# Shaping a helical minibinder for a GIY-YIG domain

How can a small protein grip a surface where charged, polar and aromatic side chains lie close together? On this GIY-YIG domain-containing protein, arginines and lysines share the site with glutamines, tyrosines and a tryptophan. A binder must cover nonpolar surface while offering partners to the polar groups it buries.

Target sequence: MMNGLIIIEVPEYNGPGVYSLADENGKQYIGSSLNVRQRIIQHDRSLINAKNGYIQKTLSSYKMQLAVQDGMTFKASILWELPDGGTQYDLWDAERRFLLLAGGCRETYNTKDVPNYRKDDFSGLRAWRNHAPSRRRDEAIAIF

Starting binder, 70 residues in two helices: MPDDVDEEIFERYRPLYEAAEEYVARVAEKVERGEELSDEEIEGAFEAAMTLKLIEQTVEQEVIEYLERQ

This is the structural model for those sequences.
Amino acid sequence: MMNGLIIIEVPEYNGPGVYSLADENGKQYIGSSLNVRQRIIQHDRSLINAKNGYIQKTLSSYKMQLAVQDGMTFKASILWELPDGGTQYDLWDAERRFLLLAGGCRETYNTKDVPNYRKDDFSGLRAWRNHAPSRRRDEAIAIF
Amino acid sequence: MPDDVDEEIFERYRPLYEAAEEYVARVAEKVERGEELSDEEIEGAFEAAMTLKLIEQTVEQEVIEYLERQ
């Protein structure tokens, strides 16, 4: 019940964050949501429709839909949880950074890169990924 | 088989989506050039990006619900 039919591992976390859907070869789709578990389940529903023959070209999942028709399945993981007091801007900056680390549109299932609205606060993402998060996001967000 | 449901549903939102997308693209180009953004540009880019995400999620949910009934 916790897992989907196409996305066969789904984390329990349903807060805001950045997630990865990885196929058997490690090729990823990078996304973000205020409710990441609900978003991942929504992806599973879209991919089930694609498995049933209903390809929908304008959805962000389009490249994954094609892979699912070839028999791919995916596993979801949480790359980053937005801390309390974080903003939507912080969430999208994190999504952009993780997408770049995964290789951008060229090397992922993503069809669009995330725009870079600001370049002034990437330090927290690296620290969080490297076991010792250094967080100043809440103190610096005056632009939202 | 309803292959174009997403396009039909998206059409309801296309003018607003494309306007927001263009705005975000213009701001992103300024950032890539190293230009400073005004407060208005920052807030406008944020609002436009929220609009894009909201439309994408709305279209996807409507498509899912429609196809599940087929």

All structures and binding effects described here are computed, and none is measured.

At the start, the binder's N-terminal region meets the target loop from Tyr54 to Leu59. Its second helix runs from the target's Trp92 to the helix bearing Arg39, Gln42, Arg45 and Ser46. Each trial edits the best binder so far, called the template, and is compared with it. Edits are discarded unless stated otherwise.

## Trial 1: Ile64 to Ser

Problem: What happens when Ile64, late in the second helix, becomes a small, polar Ser?

Solution: Computed binding goes down sharply. Ile64 packs against the target's Gln42, Arg45 and Ser46, whereas Ser keeps only Arg45. The pose shifts, adding contacts elsewhere but breaking binder Val5's backbone hydrogen bond to target Gln56. Ser probably covers this patch too poorly.

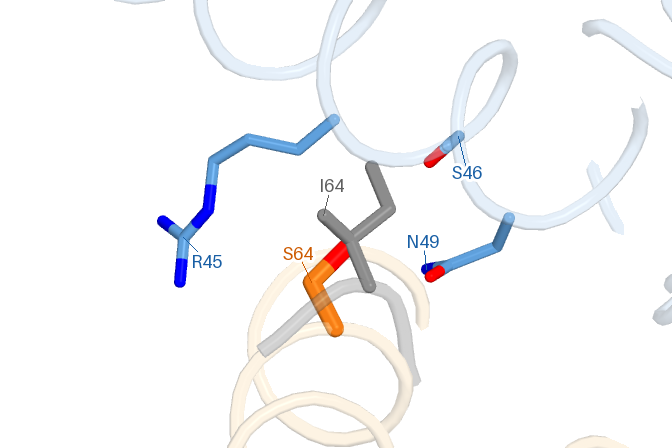
Ile64 to Ser beside target Arg45, Ser46 and Asn49, with the old side chain gray, the new one orange and target residues blue. Only one of the repeated predictions is pictured each time, with dashes for its possible hydrogen bonds; the text follows the consensus of the predictions, so the two can differ.

## Trial 2: Glu32 to Tyr

Problem: How does an aromatic ring fare in the first helix, with Glu32 changed to Tyr?

Solution: The variant is predicted to bind more weakly. Neither side chain touches the target steadily. The pose shifts, bringing binder Val24 onto target Leu125 and binder Val31 onto target Phe122, but these contacts do not explain the decline.

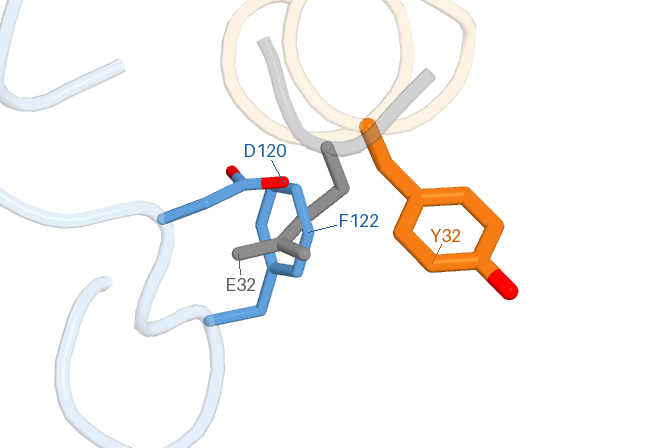
Glu32 to Tyr, with target Asp120 and Phe122.

## Trial 3: Ile64 to Val

Problem: What does changing Ile64 to Val, just one carbon smaller, do?

Solution: It is expected to reduce affinity greatly. In a shifted pose, Val still meets the target's Arg45 and Ser46 but misses Gln42. Being branched and hydrophobic is apparently not enough, and reach seems to matter too.

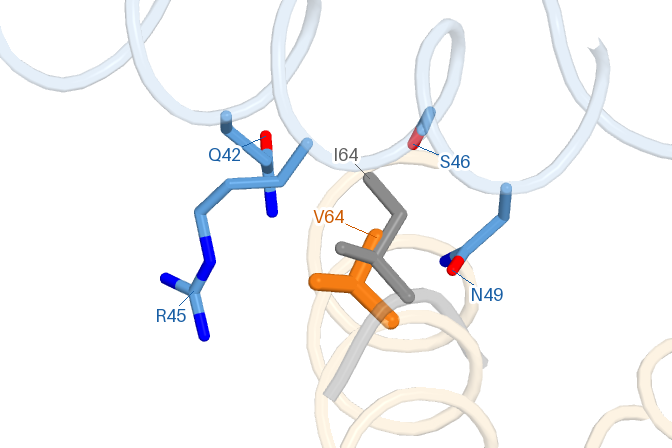
Ile64 to Val among target Gln42, Arg45, Ser46 and Asn49.

## Trial 4: Phe46 to His and Glu68 to Gln

Problem: What follows from changing Phe46 to His and Glu68 to Gln, both in the second helix?

Solution: The pair is inferior by the score. Phe46 lies against the target's Gln88, Tyr89 and Trp92. The smaller, more polar His keeps only Tyr89 of these, adding target Lys119 and a hydrogen bond to target Tyr117's backbone. Neutral Gln68 gives up the salt bridge to target Arg45, and the shifted binder loses contacts with target Gln56. Either edit could be responsible.

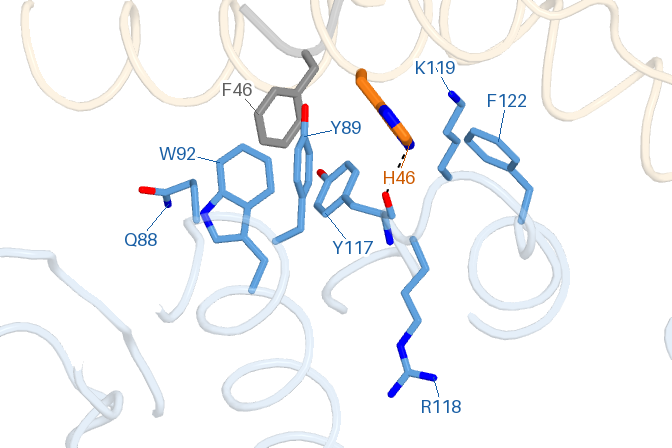
Phe46 to His, with target Gln88, Tyr89, Trp92, Tyr117 and Lys119.

## Trial 5: Ile42 to Val

Problem: Does shortening Ile42 to Val, early in the second helix, matter?

Solution: Computed binding is essentially unchanged. Ile42 has no steady target partner, while Val rests on target Leu125 in a shifted pose. A new contact need not bring a net gain.

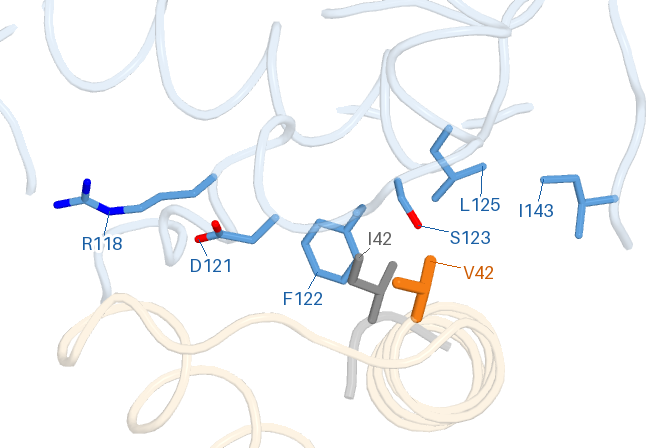
Ile42 to Val near target Arg118, Phe122 and Leu125.

## Trial 6: Val31 to Ile and Glu60 to Arg

Problem: How does the template respond to Val31 to Ile in the first helix, plus Glu60 to Arg in the second?

Solution: Predicted affinity falls steeply, and no reliable complex emerges. Val31 only grazes the target. Glu60, however, forms a salt bridge with target Arg39 and a hydrogen bond with target Ser46. Placing a positive charge beside Arg39 is the likelier cause, though neither edit is tested alone.

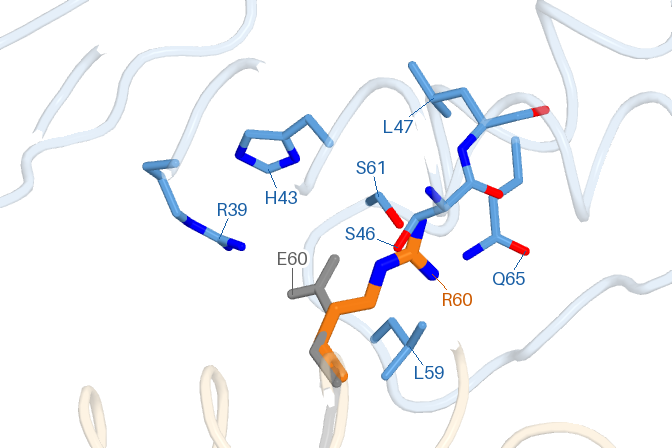
Glu60 to Arg, overlaid on the template's pose, with target Arg39, Ser46 and Leu59.

## Trial 7: Glu32 to Asp and Leu67 to Lys

Problem: What comes of pairing Glu32 to Asp with Leu67 to Lys, near the C-terminus?

Solution: Weaker binding is predicted. The binder adopts a different pose, where Asp32 forms salt bridges with the target's Arg126 and Arg129. Lys67 retains Leu's packing on target Asn49 and Tyr54 but loses Gln56. The new charge pairs seemingly fail to offset the rearrangement, and the edits' effects cannot be separated.

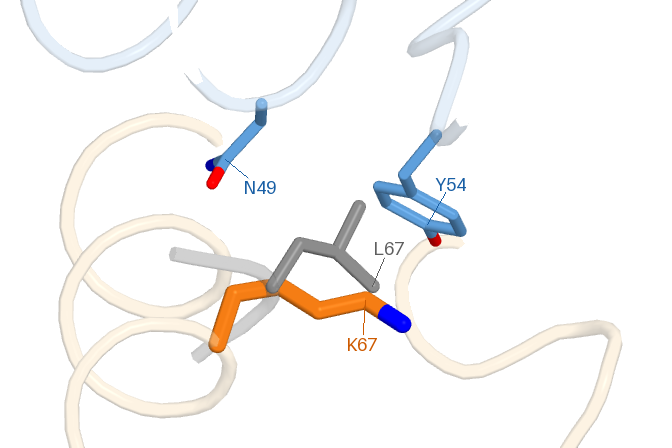
Leu67 to Lys beside target Asn49 and Tyr54.

## Trial 8: Met1 to Gln and Asp6 to Tyr

Problem: At the N-terminal end, what do Met1 to Gln and Asp6 to Tyr do together?

Solution: Computed binding goes down. Gln1 loses Met's packing on target Tyr54. Asp6 hydrogen-bonds to the target's Gln56, Lys57 and Thr58, whereas Tyr merely packs against Thr58 and Leu59 in a different pose. A short carboxylate plausibly suits this loop's backbone better than a bulky ring, but Gln1 may contribute.

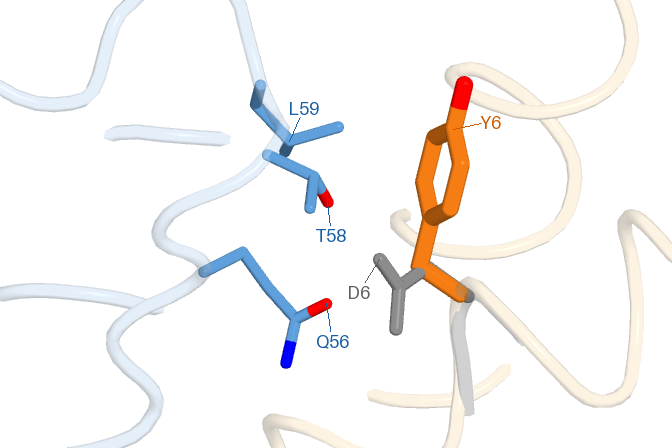
Asp6 to Tyr, with target Gln56, Thr58 and Leu59.

## Trial 9: Gln61 to Pro

Problem: What is the effect of changing Gln61 to Pro within the second helix?

Solution: The variant is far inferior by the score, with no dependable pose. Gln61's hydrogen bond to target Gln42 is unavailable to Pro. Proline also lacks the backbone NH that a helix uses, so it may distort this stretch.

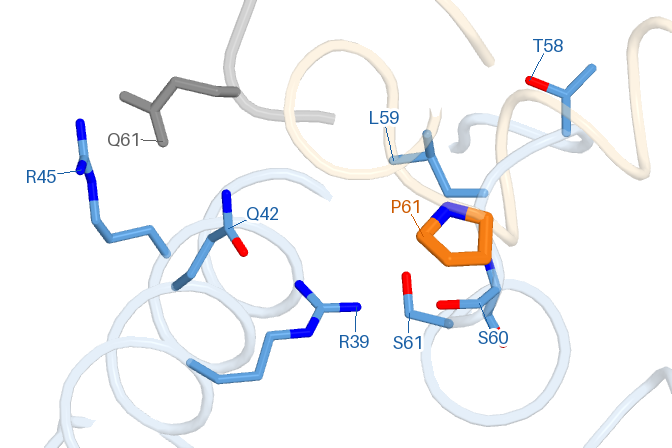
Gln61 to Pro, overlaid on the template's pose, near target Arg39, Gln42 and Arg45.

## Trial 10: Val59 to Pro

Problem: And what about Val59 to Pro, two residues earlier?

Solution: A large loss of affinity is expected, and the binder's placement becomes uncertain. Val59 only brushes target Leu59, so there is little direct contact to lose. Disruption of the helix is the more plausible explanation.

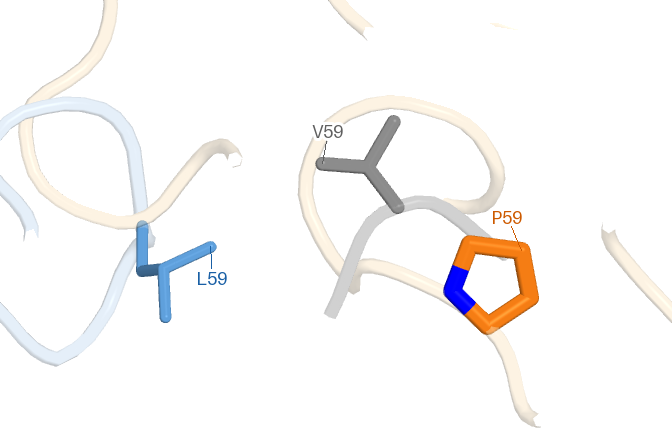
Val59 to Pro, overlaid on the template's pose, beside target Leu59.

## Trial 11: Asp6 to Glu and Ile64 to Arg

Problem: How do Asp6 to Glu and Ile64 to Arg fare together?

Solution: Computed binding drops heavily, leaving no trustworthy pose. Glu keeps Asp6's charge but may overshoot its hydrogen bonds to the target loop. Arg64 brings positive charge to where Ile packs on target Arg45. This trial cannot apportion the loss.

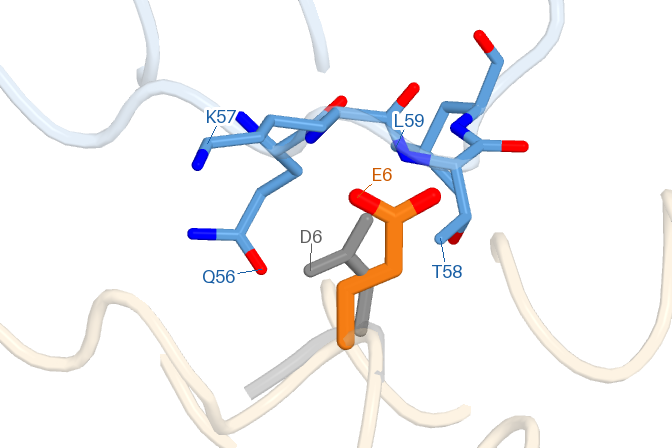
Asp6 to Glu, overlaid on the template's pose, with target Gln56, Lys57, Thr58 and Leu59.

## Trial 12: Ile64 to Asn

Problem: What if an amide occupies this position, with Ile64 changed to Asn?

Solution: The design is predicted to bind more weakly, though the loss is milder than with Ser or Val. Asn packs on the target's Arg45 and Ser46 and hydrogen-bonds to Ser46 and Asn49. Packing on target Gln42 disappears, as does binder Val5's bond to target Gln56 in the shifted pose. The new hydrogen bonds may partly compensate.

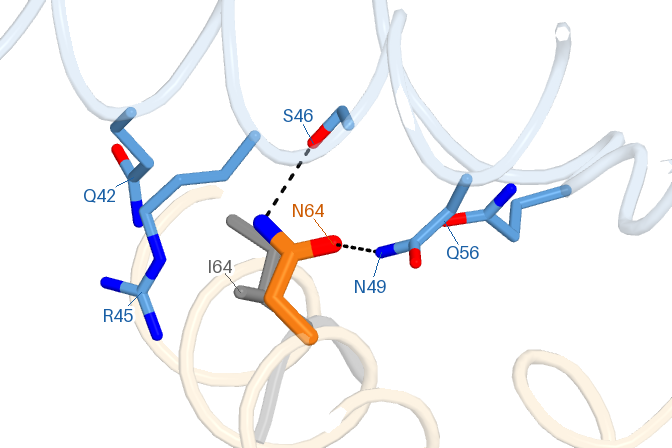
Ile64 to Asn among target Gln42, Arg45, Ser46 and Asn49.

## Trial 13: Ile64 to Arg

Problem: What does Ile64 to Arg do by itself?

Solution: It is expected to reduce affinity severely, and no convincing complex forms. A long, positive side chain probably crowds Ile's patch and repels target Arg45. This edit is enough to account for trial 11, leaving Asp6 to Glu unresolved.

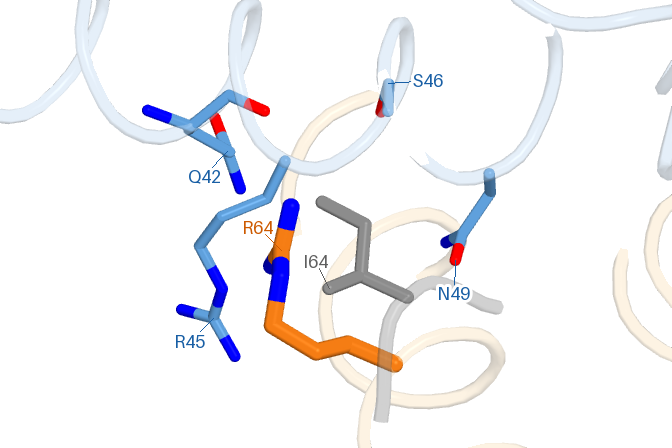
Ile64 to Arg, overlaid on the template's pose, with target Gln42, Arg45, Ser46 and Asn49.

## Trial 14: Val5 to Ala

Problem: What happens when Val5 shrinks to Ala at the start of the first helix?

Solution: The variant is predicted to bind more tightly and becomes the template. Val5 hydrogen-bonds to target Gln56 through its backbone, while Ala only skims that residue in a shifted pose. The contacts do not explain the gain, although Ala's greater preference for helices may help.

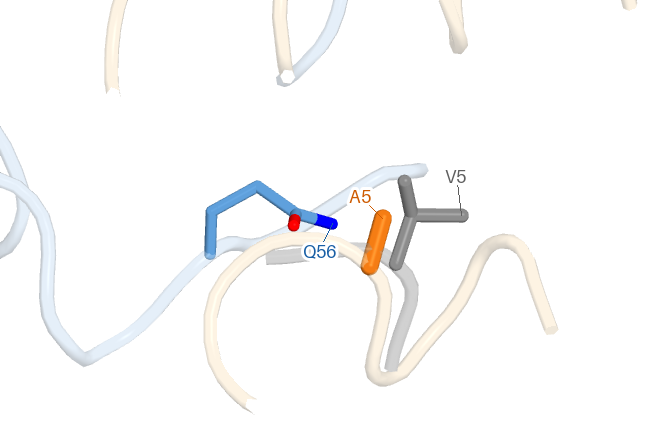
Val5 to Ala beside target Gln56.

## Trial 15: Asp6 to Leu and Glu60 to Trp

Problem: With Ala5 in place, how do the hydrophobic edits Asp6 to Leu and Glu60 to Trp fare?

Solution: The pair is far inferior by the score and yields no reliable pose. Leu cannot make Asp6's side-chain hydrogen bonds to the target loop, and bulky Trp cannot replace Glu60's salt bridge to target Arg39. Either loss might unseat the binder.

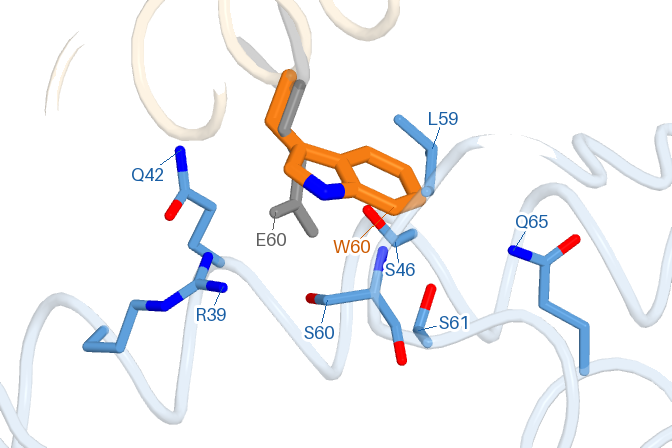
Glu60 to Trp, overlaid on the template's pose, with target Arg39, Gln42, Ser46 and Leu59.

## Trial 16: Ile64 to Leu

Problem: What results from changing Ile64 to Leu, the same atoms branched differently?

Solution: Computed binding goes down markedly. Leu keeps the target's Gln42 and Arg45 but misses Ser46. The shifted binder gains a salt bridge from Glu21 to target Lys112, while its Pro2, Asp6 and Phe46 each lose a contact. Only Ile is seen to pack on all three residues of this patch, suggesting that exact shape matters.

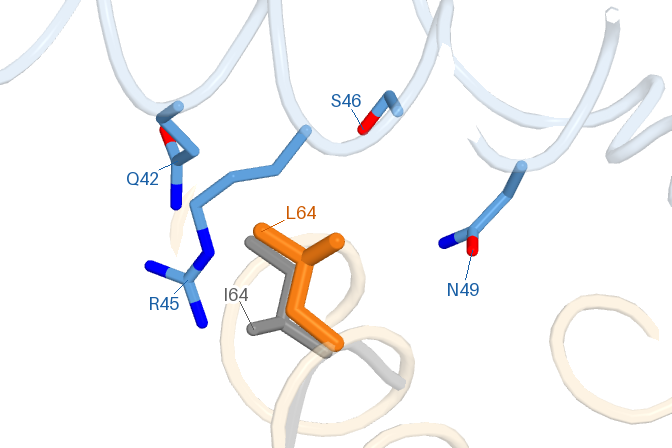
Ile64 to Leu among target Gln42, Arg45, Ser46 and Asn49.

## Trial 17: Ala28 to Asp and Gln57 to Glu

Problem: What follows from adding an acid to each helix, Ala28 to Asp and Gln57 to Glu?

Solution: The pair is expected to enhance affinity, and both edits join the template. Ala28 has no steady partner, but Asp hydrogen-bonds to target Tyr117. Gln57 just grazes target Gln42, whereas Glu forms a salt bridge with target Arg39.

As the pose shifts, binder Lys53 trades packing on target Trp92 for a hydrogen bond to target Ser32's backbone, and binder Tyr17 and Met50 each lose a contact. Both acids find complementary partners, so neither can take sole credit.

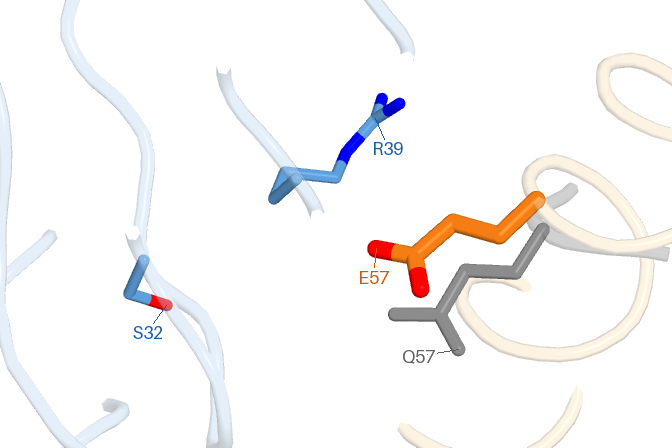
Gln57 to Glu, with target Ser32 and Arg39.

## Trial 18: Ile42 to Arg and Glu43 to Asp

Problem: What do the neighboring edits Ile42 to Arg and Glu43 to Asp change?

Solution: Predicted affinity stays about level, and the template is retained. Ile42 now packs on target Arg118, while Arg packs on target Lys119 instead. Neither acid at position 43 contacts the target steadily. Together with trial 5, this suggests a tolerant edge of the interface.

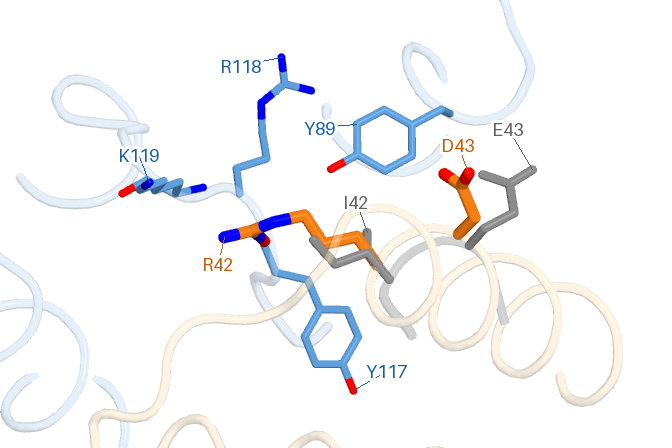
Ile42 to Arg and Glu43 to Asp, with target Tyr89, Tyr117, Arg118 and Lys119.

## The resulting design

The best design carries Val5 to Ala, Ala28 to Asp and Gln57 to Glu. It is superior to the start by the score, and its interface is predicted with confidence.

Final sequence: MPDDADEEIFERYRPLYEAAEEYVARVDEKVERGEELSDEEIEGAFEAAMTLKLIEETVEQEVIEYLERQ

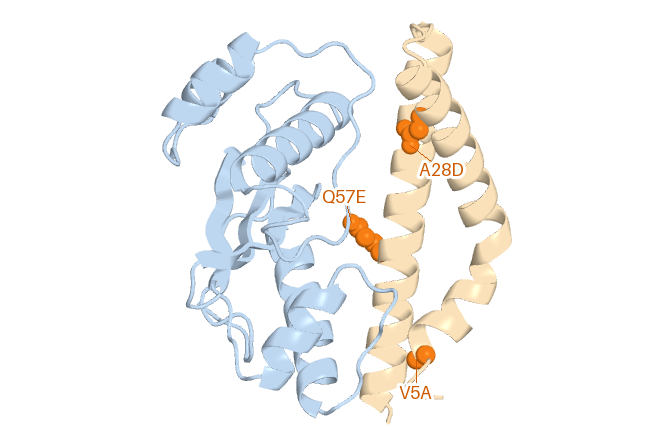
The final complex, with the target pale blue, the binder pale orange and side chains that differ from the start as orange spheres.

## What the predictions favor

The clearest preference is for Ile at binder position 64, fitted against the target's Gln42, Arg45 and Ser46. Around it, the models favor acids facing arginines: Glu57 and Glu60 for target Arg39, and Glu68 for target Arg45.

At the target loop, they favor a small Ala5, whose backbone bonds to Gln56 in the final model, a hydrogen-bonding Asp6 and a nonpolar Leu67. Binder Phe46, Ala49 and Met50 cover target Trp92, while binder Asp28 accepts a role as polar partner to target Tyr117 and binder Lys53 pairs with target Glu95. Apart from Ile64 and Ala5, these preferences rest on paired edits or modelled contacts alone.

The predictions argue against reshaping position 64, putting proline within the second helix, placing positive charge beside the target's arginines, and replacing hydrogen-bonding acids with hydrophobic bulk. Binder positions 42 and 43 appear to allow more freedom.